# Side-chain replacements in a nanobody against an ArnR1-like domain

A largely helical surface that mixes exposed hydrocarbon with acidic and basic side chains poses a chemical problem: a binder must displace water from the nonpolar parts without leaving the nearby charges buried and unpaired. The site considered here belongs to an ArnR1-like winged helix-turn-helix domain-containing protein from Methanosarcinaceae, and the binder is a 117-residue nanobody. All structures and binding outcomes are computed predictions, and none comes from an experiment.

Target sequence: MIHLGGINIKRRSKTDIAEEILKVAMNGANKTHIVNEANINFNIASRYLEMLNEKELIKHENGFFITTDKGKIFHGIAKELKL

Starting nanobody: EVQLVESGGGLVQPGRSLTLSCAASGFLSSFLIVGWYRQAPGKQRELVAAIMSSLGEYADSVKGRFTISRDNAKNSIYLQMNSLRPEDTALYYCAAAKRFTGDPDYWGQGTQVTVSS

Co-folded model of the target and the binder:
């Protein structure tokens, strides 16, 4: 029955996208890196990065994004929600 | 409206333990996420620990030393703090959120923890 979990047609929720961005930015990332690794477009990345920065889940310094300690905690909780 | 009231703070020596408690006046079960924040003098308030159900998440500085728990039946949130250090000195706030948005909906007034010789 392994292929039942191997075909993922699940649509990504707002929480799923936020979780993926926080993961990519754990050690720092620019927007292009986030777009590529999270498999989203620039417009979506820009909206989420602005929201995450406003909520202090991510820091923005000179075009570089780094997940904060608060963001790491929220990333862990978001993973629990997916399970 | 829910009120959150912290207790259990105090003056302790380095290496000792404290348990903070937070009593909710409403139904704690109505909140998705509960947590503890702290603010040291001259510093920004920081999230220390948060929990949705049974598994807590922690700031790197407290992992392995602090344990968060929630007891919805008792409308209470706890923070067990072990191996306390002077840098843990802060005003500790209980907080609760109904949604996974990154911002708490309710805050307590805080309880002071001072770790000093």
């Amino acid at each position: 029955m392994i292929h039942l979990g191997g075909i993922n047609i699940k649509r990504r929720s707002k929480t799923d996208i936020a979780e993926e961005i926080l993961k990519v930015a754990m050690n720092g990332a620019n927007k292009t890196h986030i777009v590529n690794e999270a498999n989203i477009n620039f417009n979506i990345a820009s909206r989420y990065l602005e929201m995450l920065n406003e909520k202090e889940l991510i820091k923005h310094e000179n075009g570089f994004f780094i997940t904060t300690d608060k963001g790491k905690i929220f990333h862990g909780i978001a993973k629990e929600l997916k399970l | 409206e829910v009120q959150l009231v912290e207790s259990g703070g105090g003056l302790v020596q380095p290496g000792r333990s404290l348990t903070l408690s937070c009593a909710a006046s409403g139904f704690l079960s109505s909140f998705l996420i509960v947590g503890w924040y702290r603010q040291a003098p001259g510093k920004q308030r920081e999230l220390v620990a948060a929990i949705m159900s049974s598994l807590g998440e922690y700031a790197d500085s407290v992992k392995g030393r602090f344990t968060i728990s929630r007891d919805n039946a008792k409308n209470s949130i706890y923070l067990q703090m072990n191996s306390l250090r002077p840098e843990d000195t802060a005003l500790y706030y209980c907080a609760a959120a109904k949604r996974f948005t990154g911002d708490p909906d309710y805050w307590g007034q805080g309880t002071q923890v001072t770790v000093s010789s």

Numbering runs sequentially along each chain and follows no antibody scheme. The starting design, which is the first running best, meets the target through its three binding loops (CDR1 to CDR3) and part of its framework.

## 1. Phe100Met

For binding to the target, Phe100Met is predicted to be detrimental. In CDR3, Phe100 rests against target Thr15, Phe74, Ile77, Ala78 and Leu81. The variant has no reliable bound model, but a flexible methionine plausibly covers this mostly nonpolar patch less well than a flat ring.

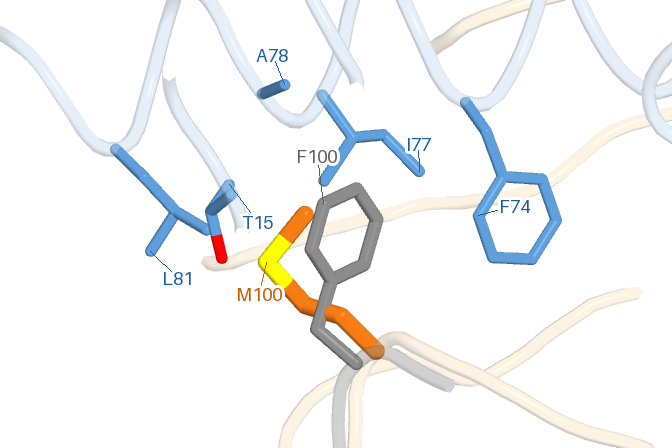
Phe100Met is overlaid on the earlier pose near target Thr15, Phe74, Ile77, Ala78 and Leu81, with the old side chain gray, the new one orange and target residues blue. Each close-up shows one of several predicted models, with close polar atoms joined by dashes; some don't hold up in repeat predictions, and the text doesn't count them.

## 2. Met52Phe and Phe100Tyr

With Met52Phe and Phe100Tyr, the binder is expected to grip the target far worse. Met52 in CDR2 lies against target Ile77, Glu80 and Leu81, adjoining the patch under binder Phe100. The variant cannot be placed with confidence, and either the bulkier residue at 52 or the added hydroxyl at 100 could be responsible.

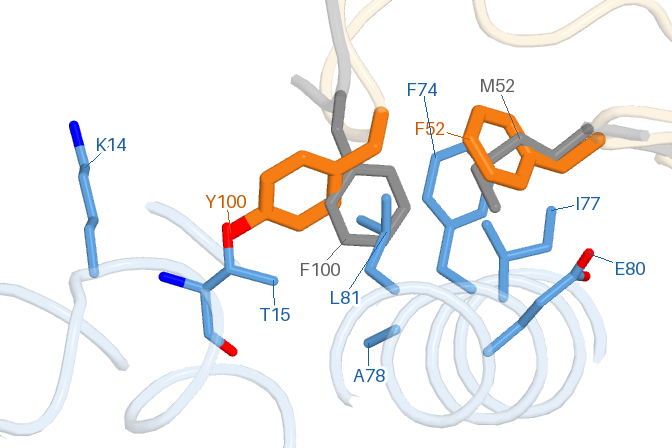
Met52Phe and Phe100Tyr are overlaid on the earlier pose near target Phe74, Ile77, Glu80 and Leu81.

## 3. Phe100Asn

The Phe100Asn variant is predicted to bind far less avidly than the running best. A small polar amide replaces the ring that covers target Phe74, Ile77 and Leu81. No dependable pose emerges, perhaps because asparagine would shed water here with few hydrogen-bond partners in return.

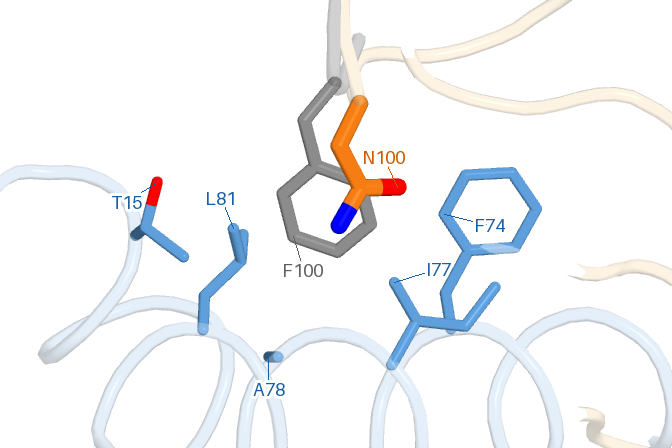
Phe100Asn is overlaid on the earlier pose near target Phe74, Ile77, Ala78 and Leu81.

## 4. Phe100Ile

For Phe100Ile, the finding is that computed binding deteriorates sharply. Isoleucine is nonpolar but shorter than phenylalanine and branched near the backbone. Its contacts are uncertain, although the result suggests that the patch around target Ile77 needs a particular shape as well as hydrophobicity. The starting design remains the running best.

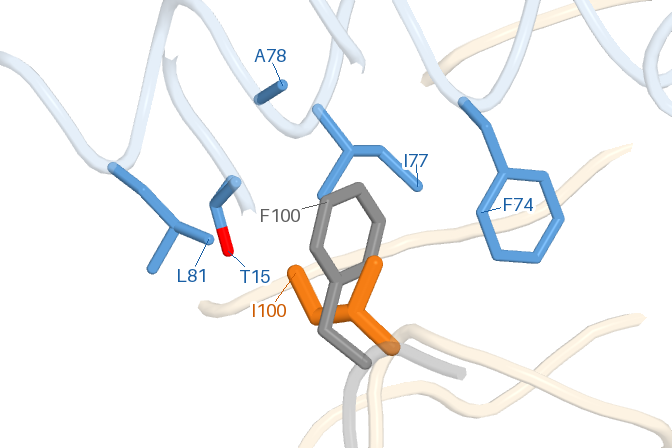
Phe100Ile is overlaid on the earlier pose near target Thr15, Phe74, Ile77 and Leu81.

## 5. Leu55Lys

The binder bearing Leu55Lys is modelled as engaging the target more tightly than the running best does. Both side chains at this CDR2 position only graze target Glu80, and binder Glu57 loses contact with target Ile77, so the contacts do not explain the gain. A positive charge may simply suit the surroundings of an acid better than leucine does. The replacement is carried forward.

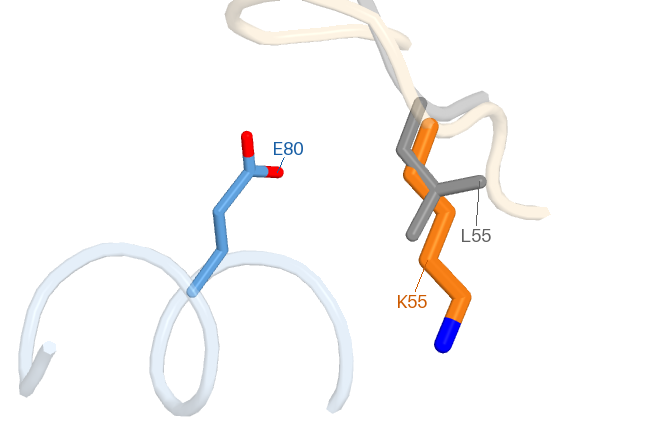
Leu55Lys is shown with target Glu80.

## 6. Phe100Ile

Made on the new running best, Phe100Ile is predicted to be strongly detrimental to binding. Isoleucine still touches target Phe74, Ile77 and Ala78 but no longer reaches Thr15 or Leu81. Target Lys55 also loses its backbone hydrogen bond with binder Thr101 and its salt bridge with binder Asp103. The phenyl ring may therefore both span the patch and help position CDR3.

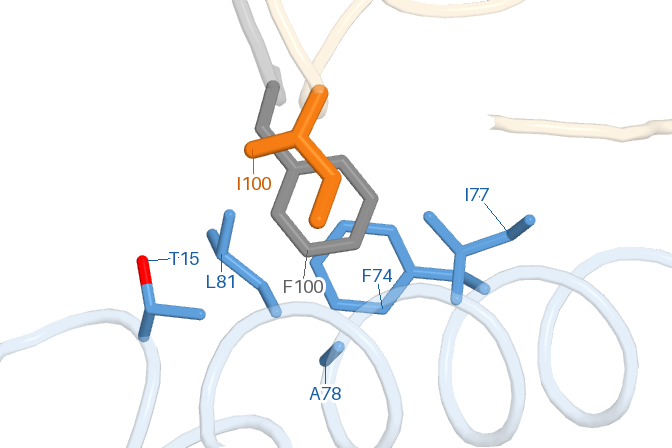
Phe100Ile is shown with target Thr15, Phe74, Ile77, Ala78 and Leu81.

## 7. Ala50Ser

With Ala50Ser, the binder's predicted grip on the target is far worse. Ala50 in CDR2 makes only marginal contact with target Ile73 and Ile77. The serine variant has no trustworthy pose, but a hydroxyl beside these aliphatic side chains would probably be costly to bury.

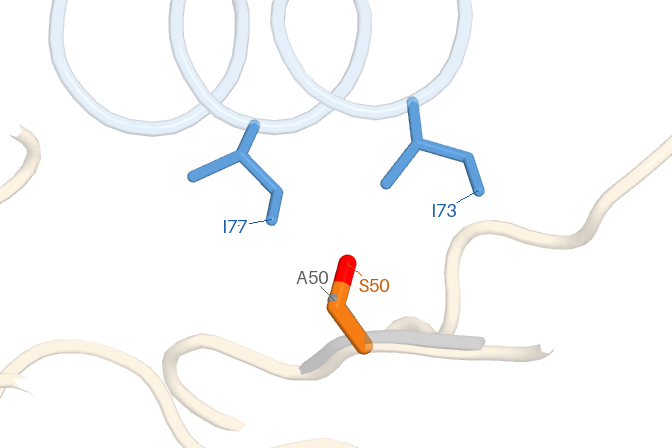
Ala50Ser is overlaid on the earlier pose near target Ile73 and Ile77.

## 8. Ser54Asp and Phe100Tyr

The variant with Ser54Asp and Phe100Tyr is expected to bind far less avidly than the running best. Ser54 in CDR2 brushes target Glu80, which an aspartate could repel, while tyrosine brings a hydroxyl to the nonpolar patch around target Phe74 and Leu81. The new contacts are uncertain, and the two effects cannot be separated.

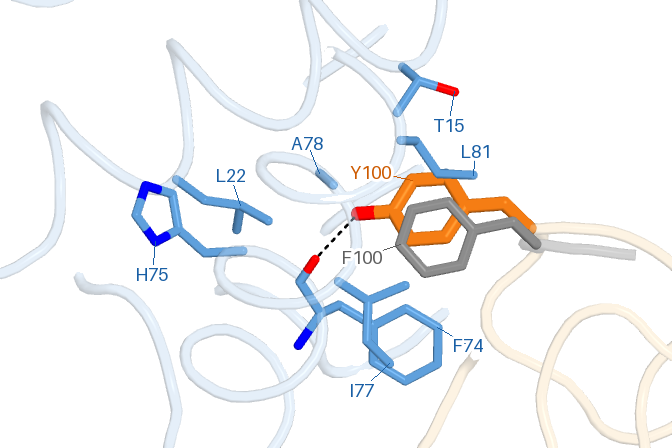
Phe100Tyr is shown with target Thr15, Leu22, Phe74, Ile77 and Leu81.

## 9. Asp103Ala

The result for Asp103Ala is that modelled binding deteriorates greatly. In the running best, this CDR3 aspartate forms salt bridges with target Lys55 and Lys70. Alanine cannot pair with either charge, which probably accounts for the loss, although the variant yields no reliable complex.

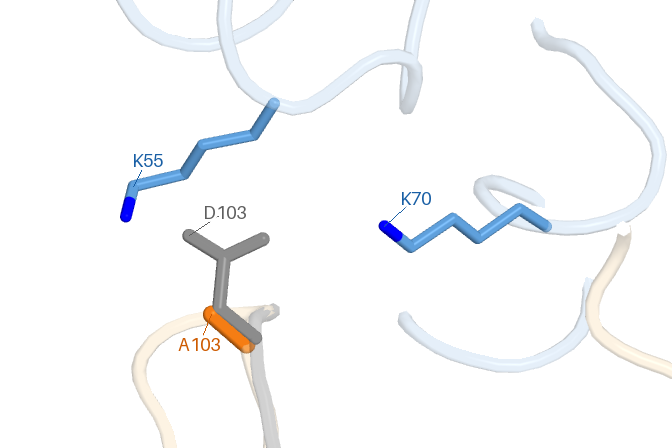
Asp103Ala is shown with target Lys55 and Lys70.

## 10. Gly102Tyr

The binder bearing Gly102Tyr is predicted to engage the target far more tightly than the running best does. Gly102 in CDR3 offers only a backbone hydrogen bond to target Lys70. Tyrosine keeps that bond and settles against target Met51, Lys55, Leu57 and Phe74. Binder Glu57 regains target Ile77, while binder Thr101 loses its bond to target Lys55. Covering additional nonpolar surface appears to outweigh that loss, and this variant becomes the running best.

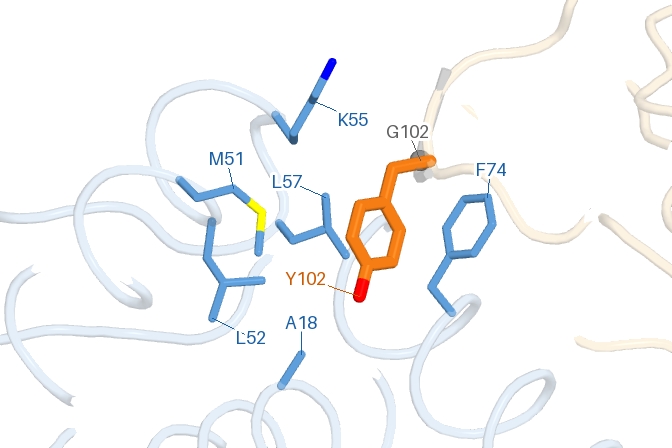
Gly102Tyr is shown with target Met51, Lys55, Leu57 and Phe74.

## 11. Ser54Arg and Glu57Asp

For binding to the target, Ser54Arg with Glu57Asp is computed to be highly detrimental. In CDR2, Ser54 scarcely meets target Glu80, whereas Glu57 lies along target Ile73, Gly76 and Ile77. Aspartate may be too short to keep that packing, or arginine may be hard to accommodate. Without a credible pose or separate variants, the cause remains open.

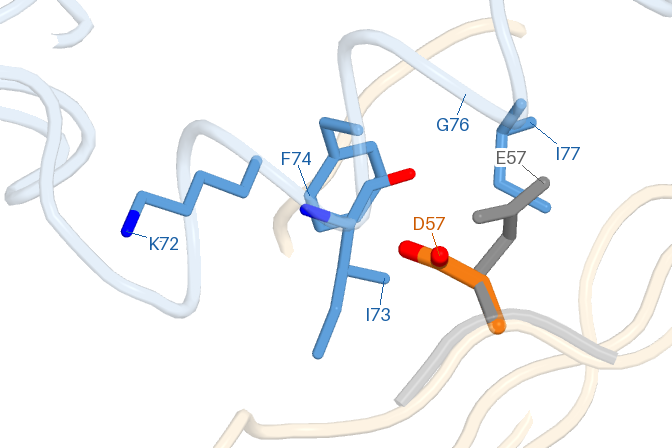
Glu57Asp is overlaid on the earlier pose near target Ile73, Gly76 and Ile77.

## 12. Ser53Arg and Pro104Phe

With Ser53Arg and Pro104Phe, the binder is predicted to grip the target better. At CDR2 position 53, a hydrogen bond to target Glu80 becomes a salt bridge. At CDR3 position 104, where proline has no consistent contact, phenylalanine meets target Phe74.

Binder Tyr102 exchanges contact with target Met51 for Ala18 and gains a hydrogen bond to target Glu19, and binder Thr101 recovers its bond to target Lys55. Binder Glu57 and Phe100 lose target Ile77 and Thr15, respectively. Charge pairing and aromatic packing may both help, but neither is tested alone. Both replacements are carried forward.

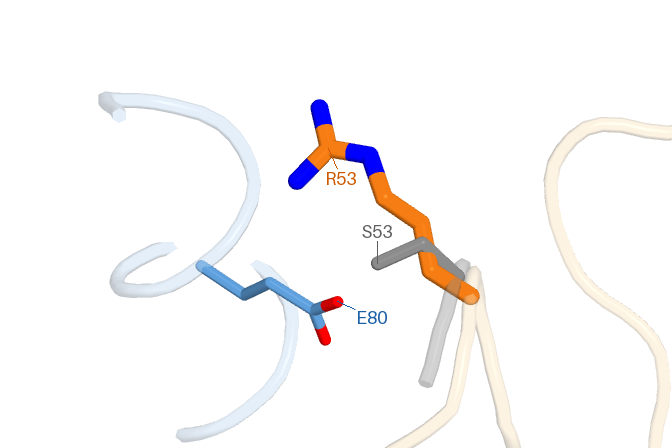
Ser53Arg is shown with target Glu80.

## 13. Phe100Tyr and Tyr102Thr

For Phe100Tyr with Tyr102Thr, predicted binding deteriorates steeply. Tyr100 keeps the ring's contacts and adds a hydrogen bond to the backbone of target Phe74. Thr102 touches target Leu57 and Phe74 and makes a backbone hydrogen bond to Lys70, but gives up Ala18 and Glu19. Binder Arg53 gains a bond to the backbone of target Glu80, and binder Thr101 loses its bond to target Lys55. The new bonds seem unable to offset a missing ring at 102, a buried hydroxyl at 100, or both.

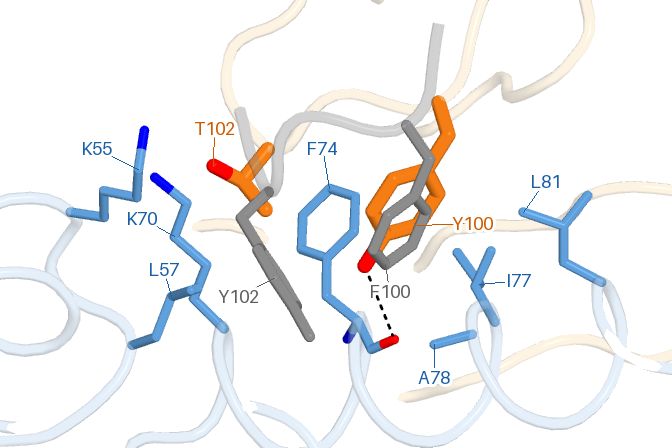
Phe100Tyr and Tyr102Thr are shown with target Leu57, Lys70, Phe74, Ile77 and Leu81.

## 14. Ile33Thr

The Ile33Thr variant is expected to bind far less avidly than the running best. Ile33 in CDR1 leans on target Ile77. Threonine is similarly branched but smaller and polar, so it probably weakens this hydrocarbon contact, though the variant's placement is uncertain.

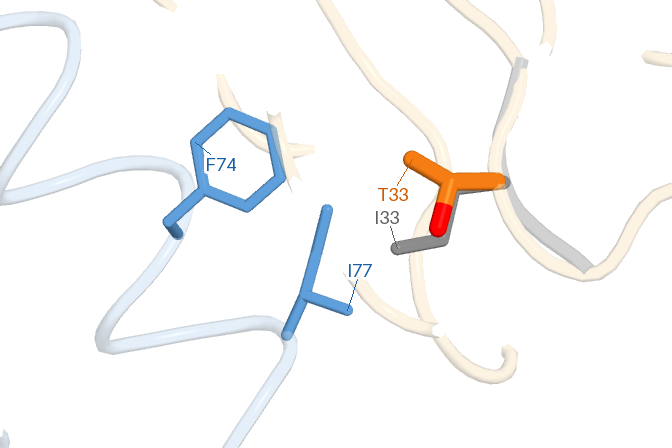
Ile33Thr is overlaid on the earlier pose near target Phe74 and Ile77.

## 15. Ala50Val

The binder bearing Ala50Val is modelled as engaging the target less tightly than the running best does. Valine presses against target Ile73 and Ile77, which alanine only skims. Binder Ile33 switches from target Ile77 to Phe74, while binder Glu57 and Tyr102 pick up target Ile77 and Lys55, respectively. Despite the added contacts, the extra bulk may disturb the fit of neighboring side chains.

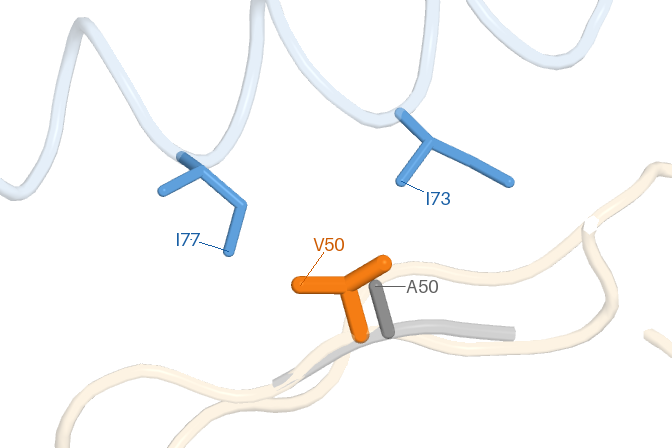
Ala50Val is shown with target Ile73 and Ile77.

## 16. Tyr102Leu and Asp103Ile

Together, Tyr102Leu and Asp103Ile are predicted to be severely detrimental to binding. Leu102 contacts target Met51, Lys55, Leu57 and Phe74 but loses Ala18 and the hydrogen bond to Glu19. Ile103 touches target Lys55 and forfeits the salt bridge to Lys70, and binder Thr101 loses its backbone bond. Binder Arg53, Glu57 and Phe100 gain contacts with target Glu80, Ile77 and Thr15, respectively, which apparently cannot make up for the polar pairings lost in CDR3. Neither replacement is kept.

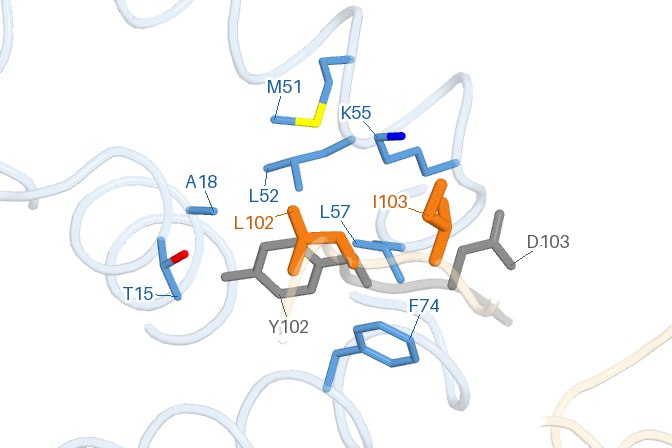
Tyr102Leu and Asp103Ile are shown with target Ala18, Met51, Lys55, Leu57 and Phe74.

## The overall best design

The best design carries Ser53Arg, Leu55Lys, Gly102Tyr and Pro104Phe. It is predicted to bind far better than the starting nanobody, and its interface is modelled with confidence.

Final sequence: EVQLVESGGGLVQPGRSLTLSCAASGFLSSFLIVGWYRQAPGKQRELVAAIMRSKGEYADSVKGRFTISRDNAKNSIYLQMNSLRPEDTALYYCAAAKRFTYDFDYWGQGTQVTVSS

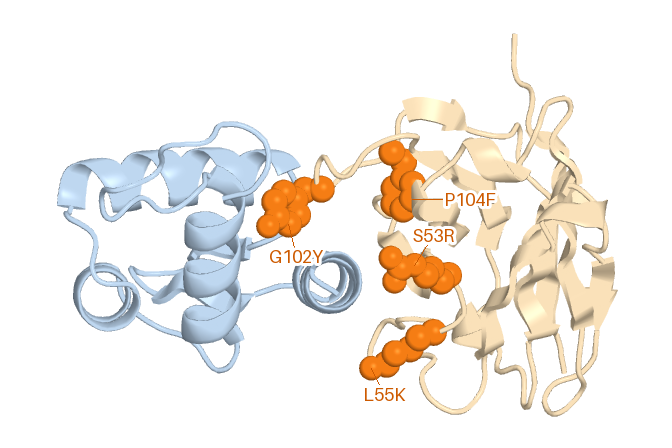
The final complex is shown with the target pale blue, the binder pale orange and side chains that differ from the start as orange spheres.

The predictions favor an aromatic CDR3 gathered around target Phe74. Phenylalanine suits binder position 100 better than methionine, isoleucine or asparagine, and tyrosine there, tested only alongside other replacements, always accompanies a large loss. Tyrosine at 102 gives the clearest single gain, and Phe104 belongs to a favorable pair. Binder Ile33, Met52 and framework Leu47 extend the nonpolar cover across target Ile73, Ile77 and Leu81.

Around this core, the predictions favor complementary charges, with binder Asp103 facing target Lys70 and binder Arg53 and Lys55 near target Glu80. They disfavor shrinking the aromatic side chains, removing the acid at 103, and placing small polar residues at 33, 50 or 100. Position 50 does best as a small, nonpolar alanine, even though valine touches more of the target.